Antibody substitutions at the surface of a bacterial Fido domain-containing protein

The target was a bacterial Fido domain-containing protein, or possibly one domain of it: MNTVSWDNFCPPEQVHRQIKELLREYNGKKQKTLEDIIDFHVRFERIHPFQDGNGRVGRLILFKECLANNEVPFIITDELKMFYYRRLSQWGHINGYLTDTCLTAQDQYKALLDYFRIPY

The starting binder was an antibody Fv: VH: QVQLVQSGAEVKKPGSSVKVSCKASGYTFSRYGISWVRQAPGQGLEYLGIIWLKLNQINYNEKFKGRVTITADKSTSTAYMELSSLRSEDTAVYYCARGFRLLANPDLDSSVWGQGTMVTVSS VL: DVVMTQSPLSLPVTLGQPASISCRSSQSLGDGYGGNLLYWFQQRPGQSPRRLIYEASNLDSGVPDRFSGSGSGTDFTLKISRVEAEDVGVYYCMQLGYEPETFGQGTKLEIK

Here is the predicted structure of the unmutated complex.
């Protein structure tokens, strides 16, 4: 069952206002945990501010926010993409599913850093 | 290697409580969830709940809410499940299992279960 | 709760012959993206359960290729192409699409 509903779509005329409000709330936090970054990411995806690149732009922002907040960034690989999209719908109900997917991707990225001897 | 080692078998009287431990090793305990499942003799598997350690969030099967308490001690890498107001129907083997990890990673075991803890409730 | 119904509940099979186990869900397990949140577990006598198949059709690491999974929506099947003595045990389907997670009653596979 997909728990993401059509009720989560932001009407196009409200996109600008909704993004502005999201950014105000997110930027009001001085320190952001991984959970804060994921929450921002999910809310960004639900607003749909980039019609043809929504998933890619959102994931790029997720990567950059990890760097900005002393979190090891991660990339959702092709192998994880189906699980990632399935788990977005559970956010707000059972957050563990998406968090587990993101931690898995982060562990994969950490393995690359270890291989190249890059401290983190 | 990843291991979940559970506490030993227990014999309990109706109305009492039991607390089963699950000690994890071989991975970063605080990153992954621990699920609890039980199996009555000759019966199938039944989900009790999960603790999401990264989030400090717990989800219970509503059938057991109010009787089951799931906790963890990160300093000892140990999860606990306590079941109160025991009845003879609670006689079962209780398992802990590490999360429902999605596999495409050859370096990770996606399904790791403890050895099980037999709890017998008899008068 | 989502009810998972397995059939048969008892499955005696001759060594070397195929086996097929059916699992039906009371709600669709489709995830909207082509996947199905249905899992198969094997429990050998005296052992903890072991995952065989994740998301209906994907074979877990280290599981022999004589095992396969298929199906979508509400109807799923686990097949063993040639049953071996080590396949004795109880097989469970489990859904992960709805809270709480629920299992089928189990199918006991035995050698005739």
């Amino acid at each position: 069952m997909n728990t993401v509903s059509w009720d989560n779509f932001c009407p196009p005329e409200q996109v600008h206002r909704q993004i502005k409000e999201l950014l105000r709330e997110y930027n009001g936090k001085k320190q952001k945990t991984l959970e804060d970054i994921i929450d921002f990411h999910v809310r960004f995806e639900r607003i749909h501010p980039f019609q043809d690149g929504n998933g890619r732009v959102g994931r790029l922002i997720l990567f950059k926010e990890c760097l900005a907040n002393n979190e090891v960034p991660f990339i959702i690989t092709d192998e994880l993409k189906m699980f990632y999209y399935r788990r977005l719908s559970q956010w707000g109900h059972i957050n563990g599913y998406l968090t587990d997917t993101c931690l898995t991707a982060q562990d994969q990225y950490k393995a690359l850093l270890d291989y190249f001897r890059i401290p983190y | 290697q990843v291991q979940l080692v559970q506490s030993g078998a227990e014999v309990k009287k109706p109305g009492s409580s039991v607390k089963v431990s699950c000690k994890a090793s071989g991975y970063t305990f605080s990153r992954y969830g621990i699920s609890w499942v039980r199996q009555a003799p000759g019966q199938g598997l039944e989900y009790l709940g999960i603790i999401w350690l990264k989030l400090n969030q717990i989800n219970y099967n509503e059938k057991f809410k109010g009787r089951v308490t799931i906790t963890a001690d990160k300093s000892t890498s140990t999860a606990y499940m306590e079941l109160s107001s025991l009845r003879s129907e609670d006689t079962a083997v209780y398992y802990c299992a590490r999360g429902f990890r999605l596999l495409a990673n050859p370096d990770l075991d996606s399904s790791v279960w403890g050895q099980g803890t037999m709890v017998t409730v008899s008068s | 709760d989502v009810v998972m119904t397995q059939s048969p509940l008892s499955l005696p099979v001759t060594l070397g012959q195929p086996a097929s186990i059916s699992c039906r869900s009371s709600q669709s397990l489709g995830d909207g993206y082509g996947g199905n949140l249905l899992y198969w577990f094997q429990q050998r006598p005296g052992q903890s359960p072991r995952r065989l198949i994740y998301e209906a059709s994907n074979l877990d690491s280290g599981v022999p290729d004589r095992f396969s999974g298929s199906g979508s929506g509400t109807d799923f099947t686990l097949k063993i192409s040639r049953v071996e003595a080590e396949d004795v045990g109880v097989y469970y389907c489990m859904q992960l699409g709805y809270e709480p997670e629920t299992f089928g009653q189990g199918t006991k596979l035995e050698i005739k």

The site was largely helical. In the starting model, the heavy chain lay against target Glu35 and the stretch from Ile94 to Asp107, while the light chain covered Phe83, Tyr85 and Arg86 and also reached Ile94 and Tyr97. All structures and binding effects described here were computed, not measured.

Binder residues carry the prefix H: or L: for the heavy or light chain, and target residues have none. Numbering runs sequentially along each chain, without an antibody numbering scheme. Each variant was built on and compared with the incumbent, the best design up to that point.

1. L:L37G came out ahead in the prediction and became the incumbent. The leucine had only grazed Arg86, and glycine did the same, but elsewhere H:Asn59 now packed against Ile94 and L:Glu55 against Met82. Removing a bulky side chain from CDR-L1 may have let the surrounding loops settle more closely onto the target.

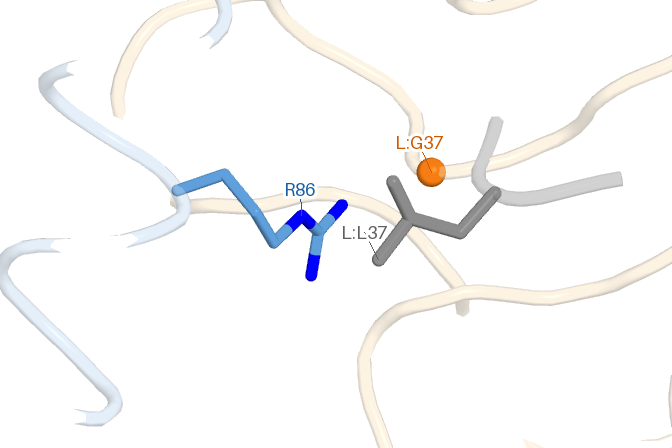
L:L37G beside target Arg86, with the old side chain in gray, the new one in orange and the target in blue. These views use one predicted model apiece and draw its polar contacts as dashes; some don't hold up in repeat predictions, and the text doesn't count them.

2. With H:R31M and L:D31F together, predicted binding was far weaker, and the incumbent stood. H:Arg31 had rested on Leu103, hydrogen-bonded to Gln106 and formed a salt bridge with Asp107, despite the nearby positive charge of Lys110. L:Asp31 had lain against Arg86. The variant could not be placed reliably, so its contacts were unknown. Lost charge complementarity at either position was a plausible cause.

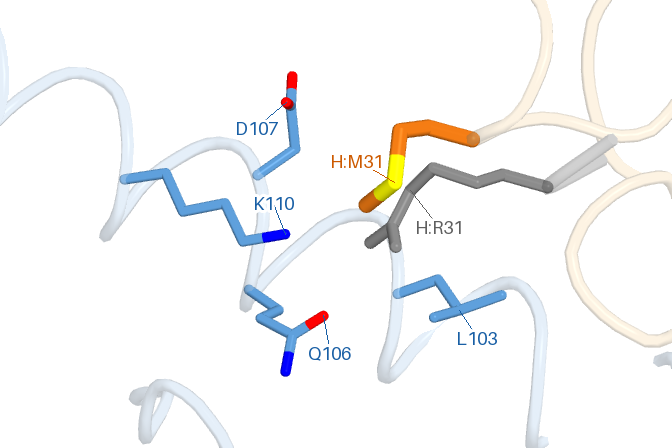
H:R31M with target Leu103, Gln106, Asp107 and Lys110.

3. H:R31N with H:A104M was predicted to be very harmful and was discarded. Again no dependable model of the complex emerged. Asparagine lacks the charge and reach that H:Arg31 had used to pair with Asp107, while methionine added bulk where H:Ala104 had only brushed Phe83. Suspicion fell on the arginine, which both this variant and the previous one lacked, but neither isolated it.

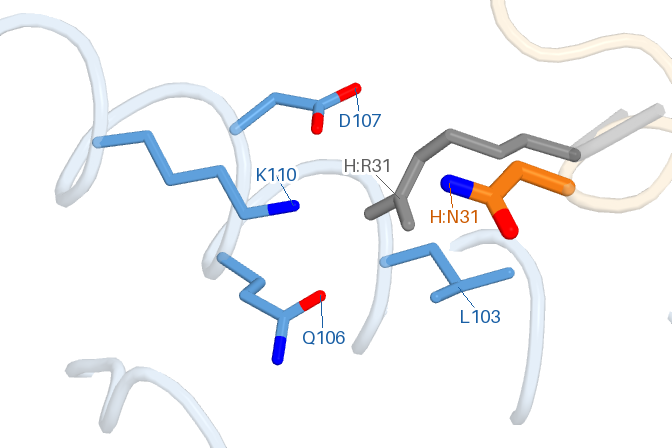
H:R31N near target Leu103, Gln106, Asp107 and Lys110.

4. H:L55I and L:G97F were together predicted to stabilize the complex, and both were kept. Isoleucine retained the leucine's packing against Glu35, Asn95 and Thr99. L:Phe97 traded the glycine's backbone hydrogen bond to Gln90 for packing on Arg86, whose flat, charged end suits an aromatic ring. H:Lys54 reached Leu34 and H:Gln57 bonded to the Asn95 backbone, while H:Tyr32 let go of Leu103 and Asp107. This comparison could not divide the credit.

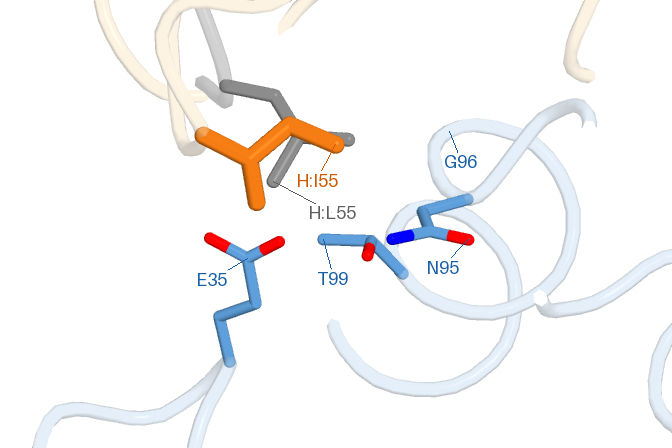
H:L55I among target Glu35, Asn95, Gly96 and Thr99.

5. L:N36Y left computed binding about the same and was not adopted. Asparagine and tyrosine each made only glancing contact with Arg86, so the larger ring apparently found nothing more to engage.

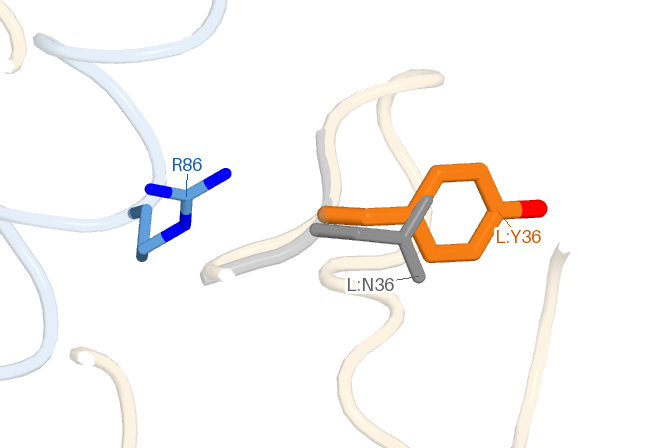
L:N36Y next to target Arg86.

6. The reversion H:I55L came out behind in the prediction, so isoleucine stayed. Both isomers packed against Glu35, Asn95 and Thr99, but with leucine H:Gln57 lost its bond to the Asn95 backbone, while H:Tyr32 regained its bond to Asp107. This isolated a benefit of isoleucine, whose branching close to the main chain may have held CDR-H2 in a more suitable shape.

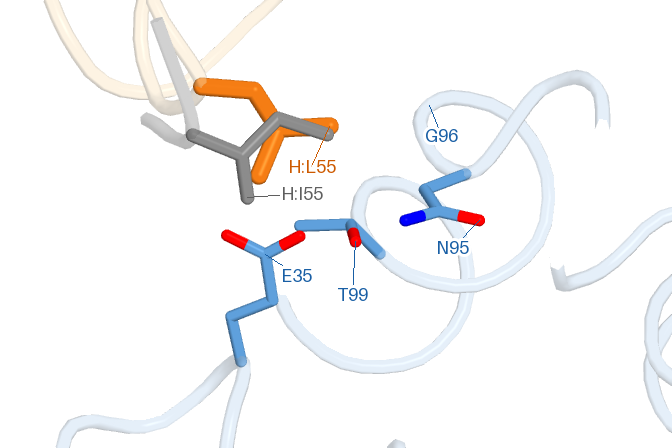
H:I55L with target Glu35, Asn95, Gly96 and Thr99.

7. Under the reversion L:G37L, computed binding went down, and glycine was retained. The leucine only skimmed Gln90 and Tyr97. H:Leu102 gained packing on Arg87 and L:Leu96 a backbone hydrogen bond to Tyr97, but L:Asp31 lost the salt bridge it had been making with Arg86. Bulk here probably disturbed the way CDR-L1 presented that aspartate.

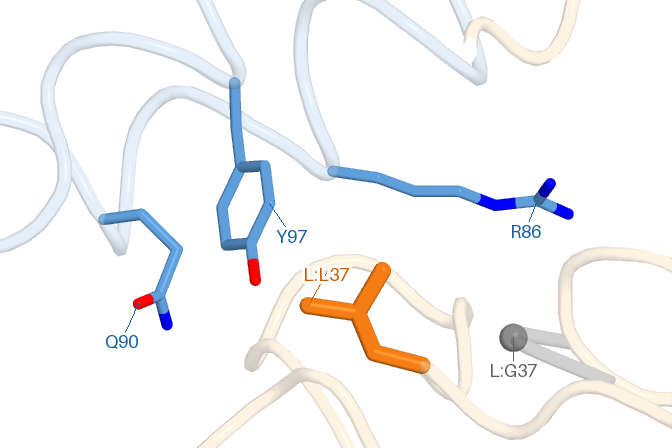
L:G37L with target Arg86, Gln90 and Tyr97.

8. H:W52L combined with L:D31N was predicted to destabilize the complex severely and was dropped. H:Trp52 had lain over Gly96 and Tyr97, and L:Asp31 had paired with Arg86. No trustworthy arrangement was found for the variant. A glycine in a helix leaves room for a broad ring that leucine would imitate poorly, and asparagine cannot form a salt bridge, so either change could have been responsible.

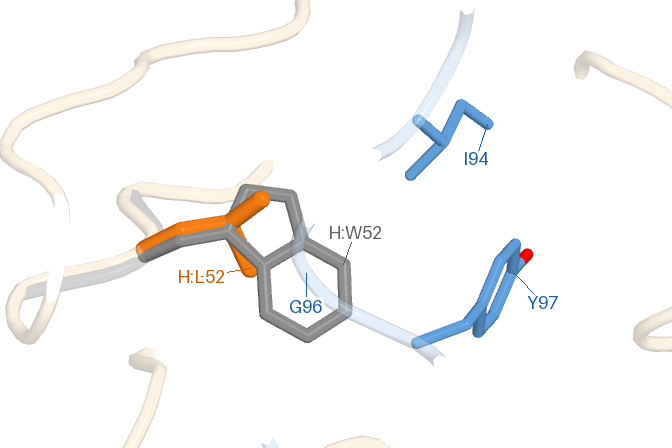
H:W52L, with the variant laid onto the earlier design's pose, beside target Ile94, Gly96 and Tyr97.

9. Pairing H:W52L with H:Q57L made predicted binding far weaker, leaving the incumbent in place. The binding geometry was again uncertain. Besides losing the tryptophan ring, this variant lacked the amide through which H:Gln57 had bonded to the Asn95 backbone. H:Trp52 was the common factor with the previous variant, although it was never replaced alone.

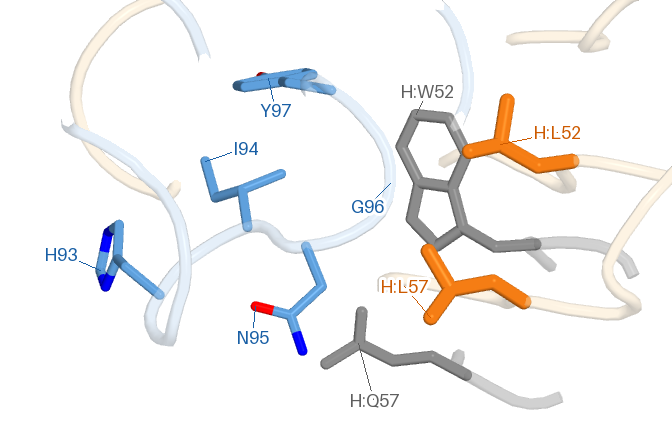
H:Q57L and H:W52L along target His93 to Tyr97.

10. H:L102P was predicted to be helpful and was carried forward. The leucine had hardly reached Arg87, whereas proline packed against Phe83, although H:Leu108 lost contact with Asp107. Proline fits well against aromatic rings and restricts the backbone, so it may have both improved the fit and steadied CDR-H3.

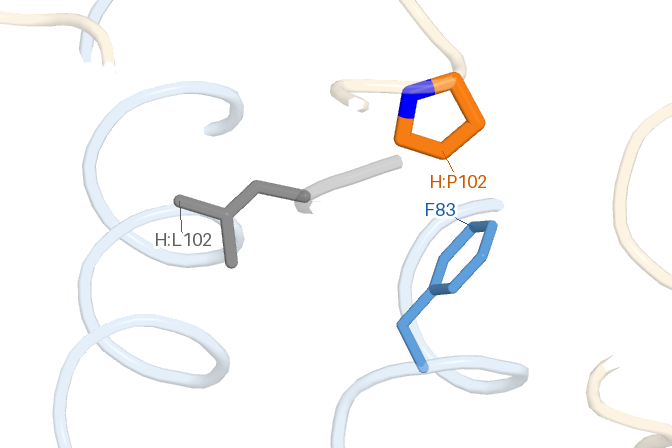
H:L102P beside target Phe83, with the old binder laid onto the new pose.

11. H:R101N with L:G37D came out far behind in the prediction and was rejected. H:Arg101 had packed along Asp100 and Leu103, hydrogen-bonded to Thr104 and formed a salt bridge with Asp107. Asparagine managed only a hydrogen bond to Asp100. L:Asp37 did form a salt bridge with Arg86, and H:Tyr32 returned to Leu103 and Asp107, but these gains did not compensate. Losing the arginine seemed the likelier cause, though the aspartate's own effect was unresolved.

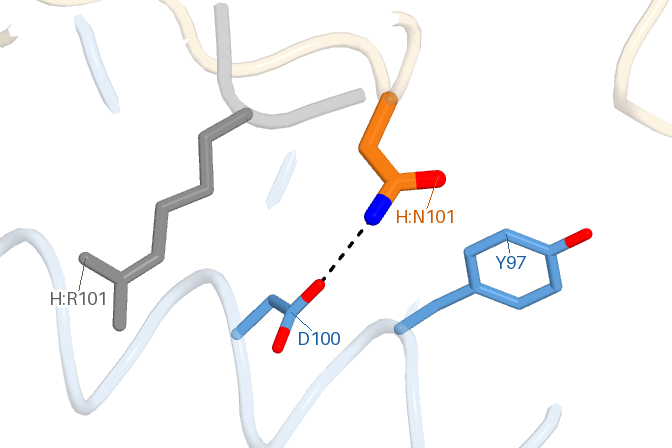
H:R101N with target Tyr97 and Asp100, the old binder overlaid on the new pose.

12. With H:R101T alone, computed binding went down sharply, and arginine stayed. Threonine packed on Tyr97 and made none of the arginine's contacts from Asp100 to Asp107. H:Pro102 also came off Phe83, where H:Ala104 took its place. H:Tyr32 bonded to Asp107, but a neutral hydrogen bond was apparently a poor replacement for a long, charged side chain lying along the helix.

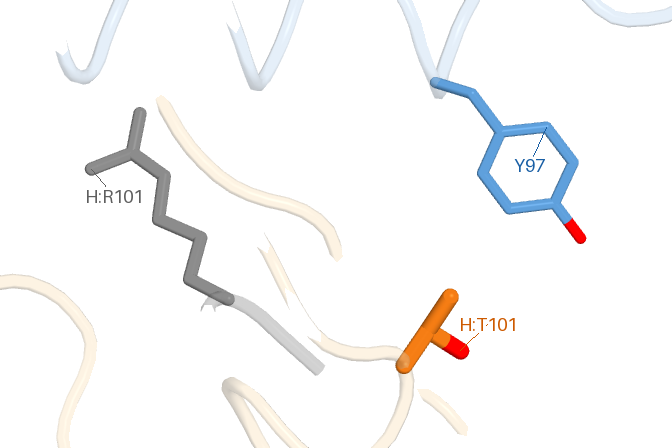
H:R101T near target Tyr97, with the old binder superimposed on the new pose.

13. H:L103P and H:N105E together gave stronger predicted binding and joined the incumbent. H:Leu103 had packed against Glu79 and Leu80, whereas the proline only brushed Thr104 and Gln108. Its neighbor H:Pro102, however, gained packing on Thr101 and Thr104. Neither H:Asn105 nor H:Glu105 touched the target consistently. The benefit may have come through the shape of the loop, and it could not be assigned to either substitution.

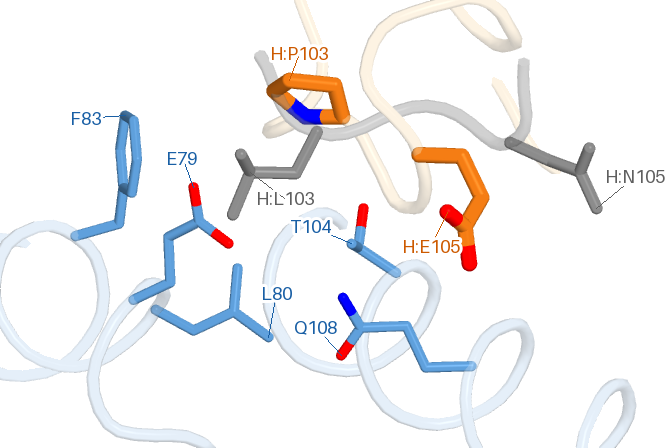
H:L103P and H:N105E with target Glu79, Leu80, Phe83, Thr104 and Gln108.

14. L:Y33F with L:E55D was predicted to be very harmful, and neither was kept. The direct contacts did little to explain this: L:Phe33 still lay on Tyr85, and L:Asp55 still met Phe83 and paired with Arg86. Elsewhere, L:Asp31 lost its salt bridge to Arg86, and H:Pro102 left Arg87 and Thr104. The shorter acid or the missing hydroxyl may have shifted how the Fv sat.

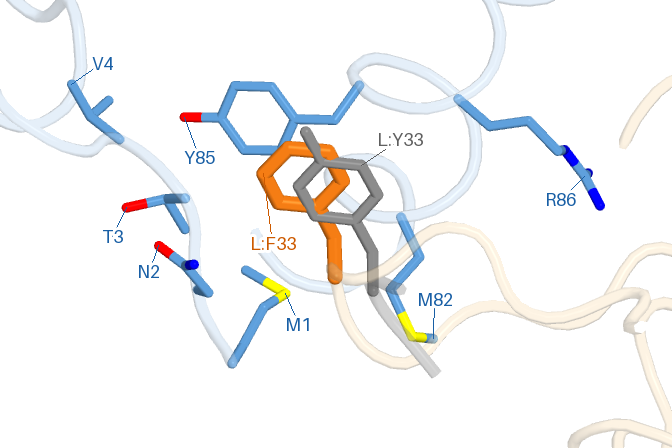
L:Y33F with target Met82, Tyr85, Arg86 and the N-terminal residues Met1 to Val4.

15. H:R101Y was predicted to destabilize the complex greatly and was set aside. Like threonine, tyrosine packed on Tyr97 and gave up the arginine's hold on Asp100, Leu103, Thr104 and Asp107. H:Tyr32 picked up Leu103 and Asp107, but H:Gln57 lost the Gly96 backbone, H:Phe100 lost Phe83 and H:Pro102 lost Arg87. Since small and large replacements both fared badly, charge and flexible reach probably mattered more than size.

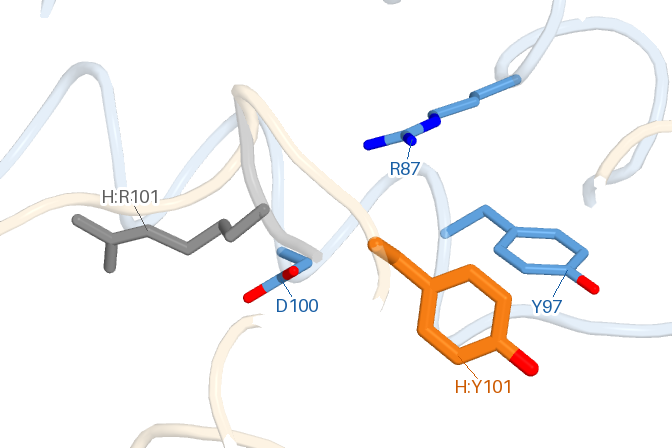
H:R101Y with target Arg87, Tyr97 and Asp100, the old binder laid onto the new pose.

16. After L:E99L, predicted binding was weaker, so glutamate remained. It had packed on His93 and Ile94 and hydrogen-bonded to the histidine, whereas leucine kept only the Ile94 contact. H:Trp52 also exchanged packing on Asp100 for a hydrogen bond. This target loop seemed to prefer a partner that could satisfy His93 as well as cover Ile94.

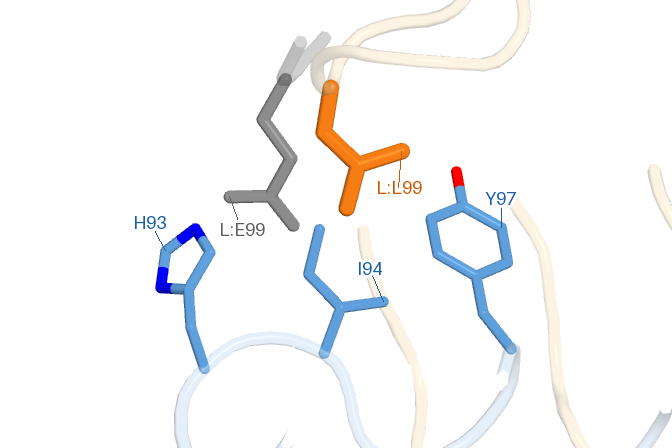
L:E99L with target His93, Ile94 and Tyr97.

The best design was variant 13, which came out far ahead of the start in the prediction and had a confidently modelled interface. It carried H:L55I, H:L102P, H:L103P, H:N105E, L:L37G and L:G97F.

Its sequence was: VH: QVQLVQSGAEVKKPGSSVKVSCKASGYTFSRYGISWVRQAPGQGLEYLGIIWLKINQINYNEKFKGRVTITADKSTSTAYMELSSLRSEDTAVYYCARGFRPPAEPDLDSSVWGQGTMVTVSS VL: DVVMTQSPLSLPVTLGQPASISCRSSQSLGDGYGGNGLYWFQQRPGQSPRRLIYEASNLDSGVPDRFSGSGSGTDFTLKISRVEAEDVGVYYCMQLFYEPETFGQGTKLEIK

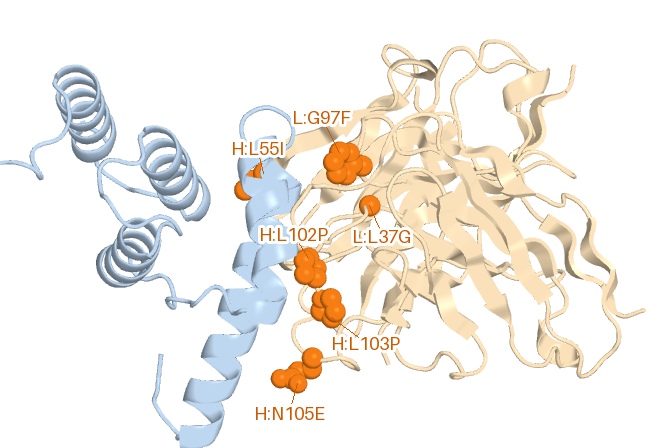
The whole final complex, with the target in pale blue, the binder in pale orange and the side chains that differ from the start as orange spheres.

Against this target, the predictions most clearly favored a long, positive side chain along the helix from Asp100 to Asp107, supplied by H:Arg101. Beside it they favored the compact ring of H:Pro102 against Phe83. They also preferred branched H:Ile55 at Glu35, Asn95 and Thr99, a hydrogen-bonding L:Glu99 at His93, and the minimal L:Gly37 over leucine.

On the less certain evidence of paired substitutions, they favored keeping H:Arg31 opposite Asp107, the broad ring of H:Trp52 over Gly96 and Tyr97, and the amide of H:Gln57 along the neighboring backbone. The best model surrounded Arg86 with the acids L:Asp31 and L:Glu55 and the ring of L:Phe97, with L:Tyr33 on Tyr85. The predictions argued against removing charged partners of Asp107 or Arg86, trading hydrogen-bonding side chains for hydrophobic ones, and assuming that conservative substitutions near Tyr85 and Arg86 would be harmless.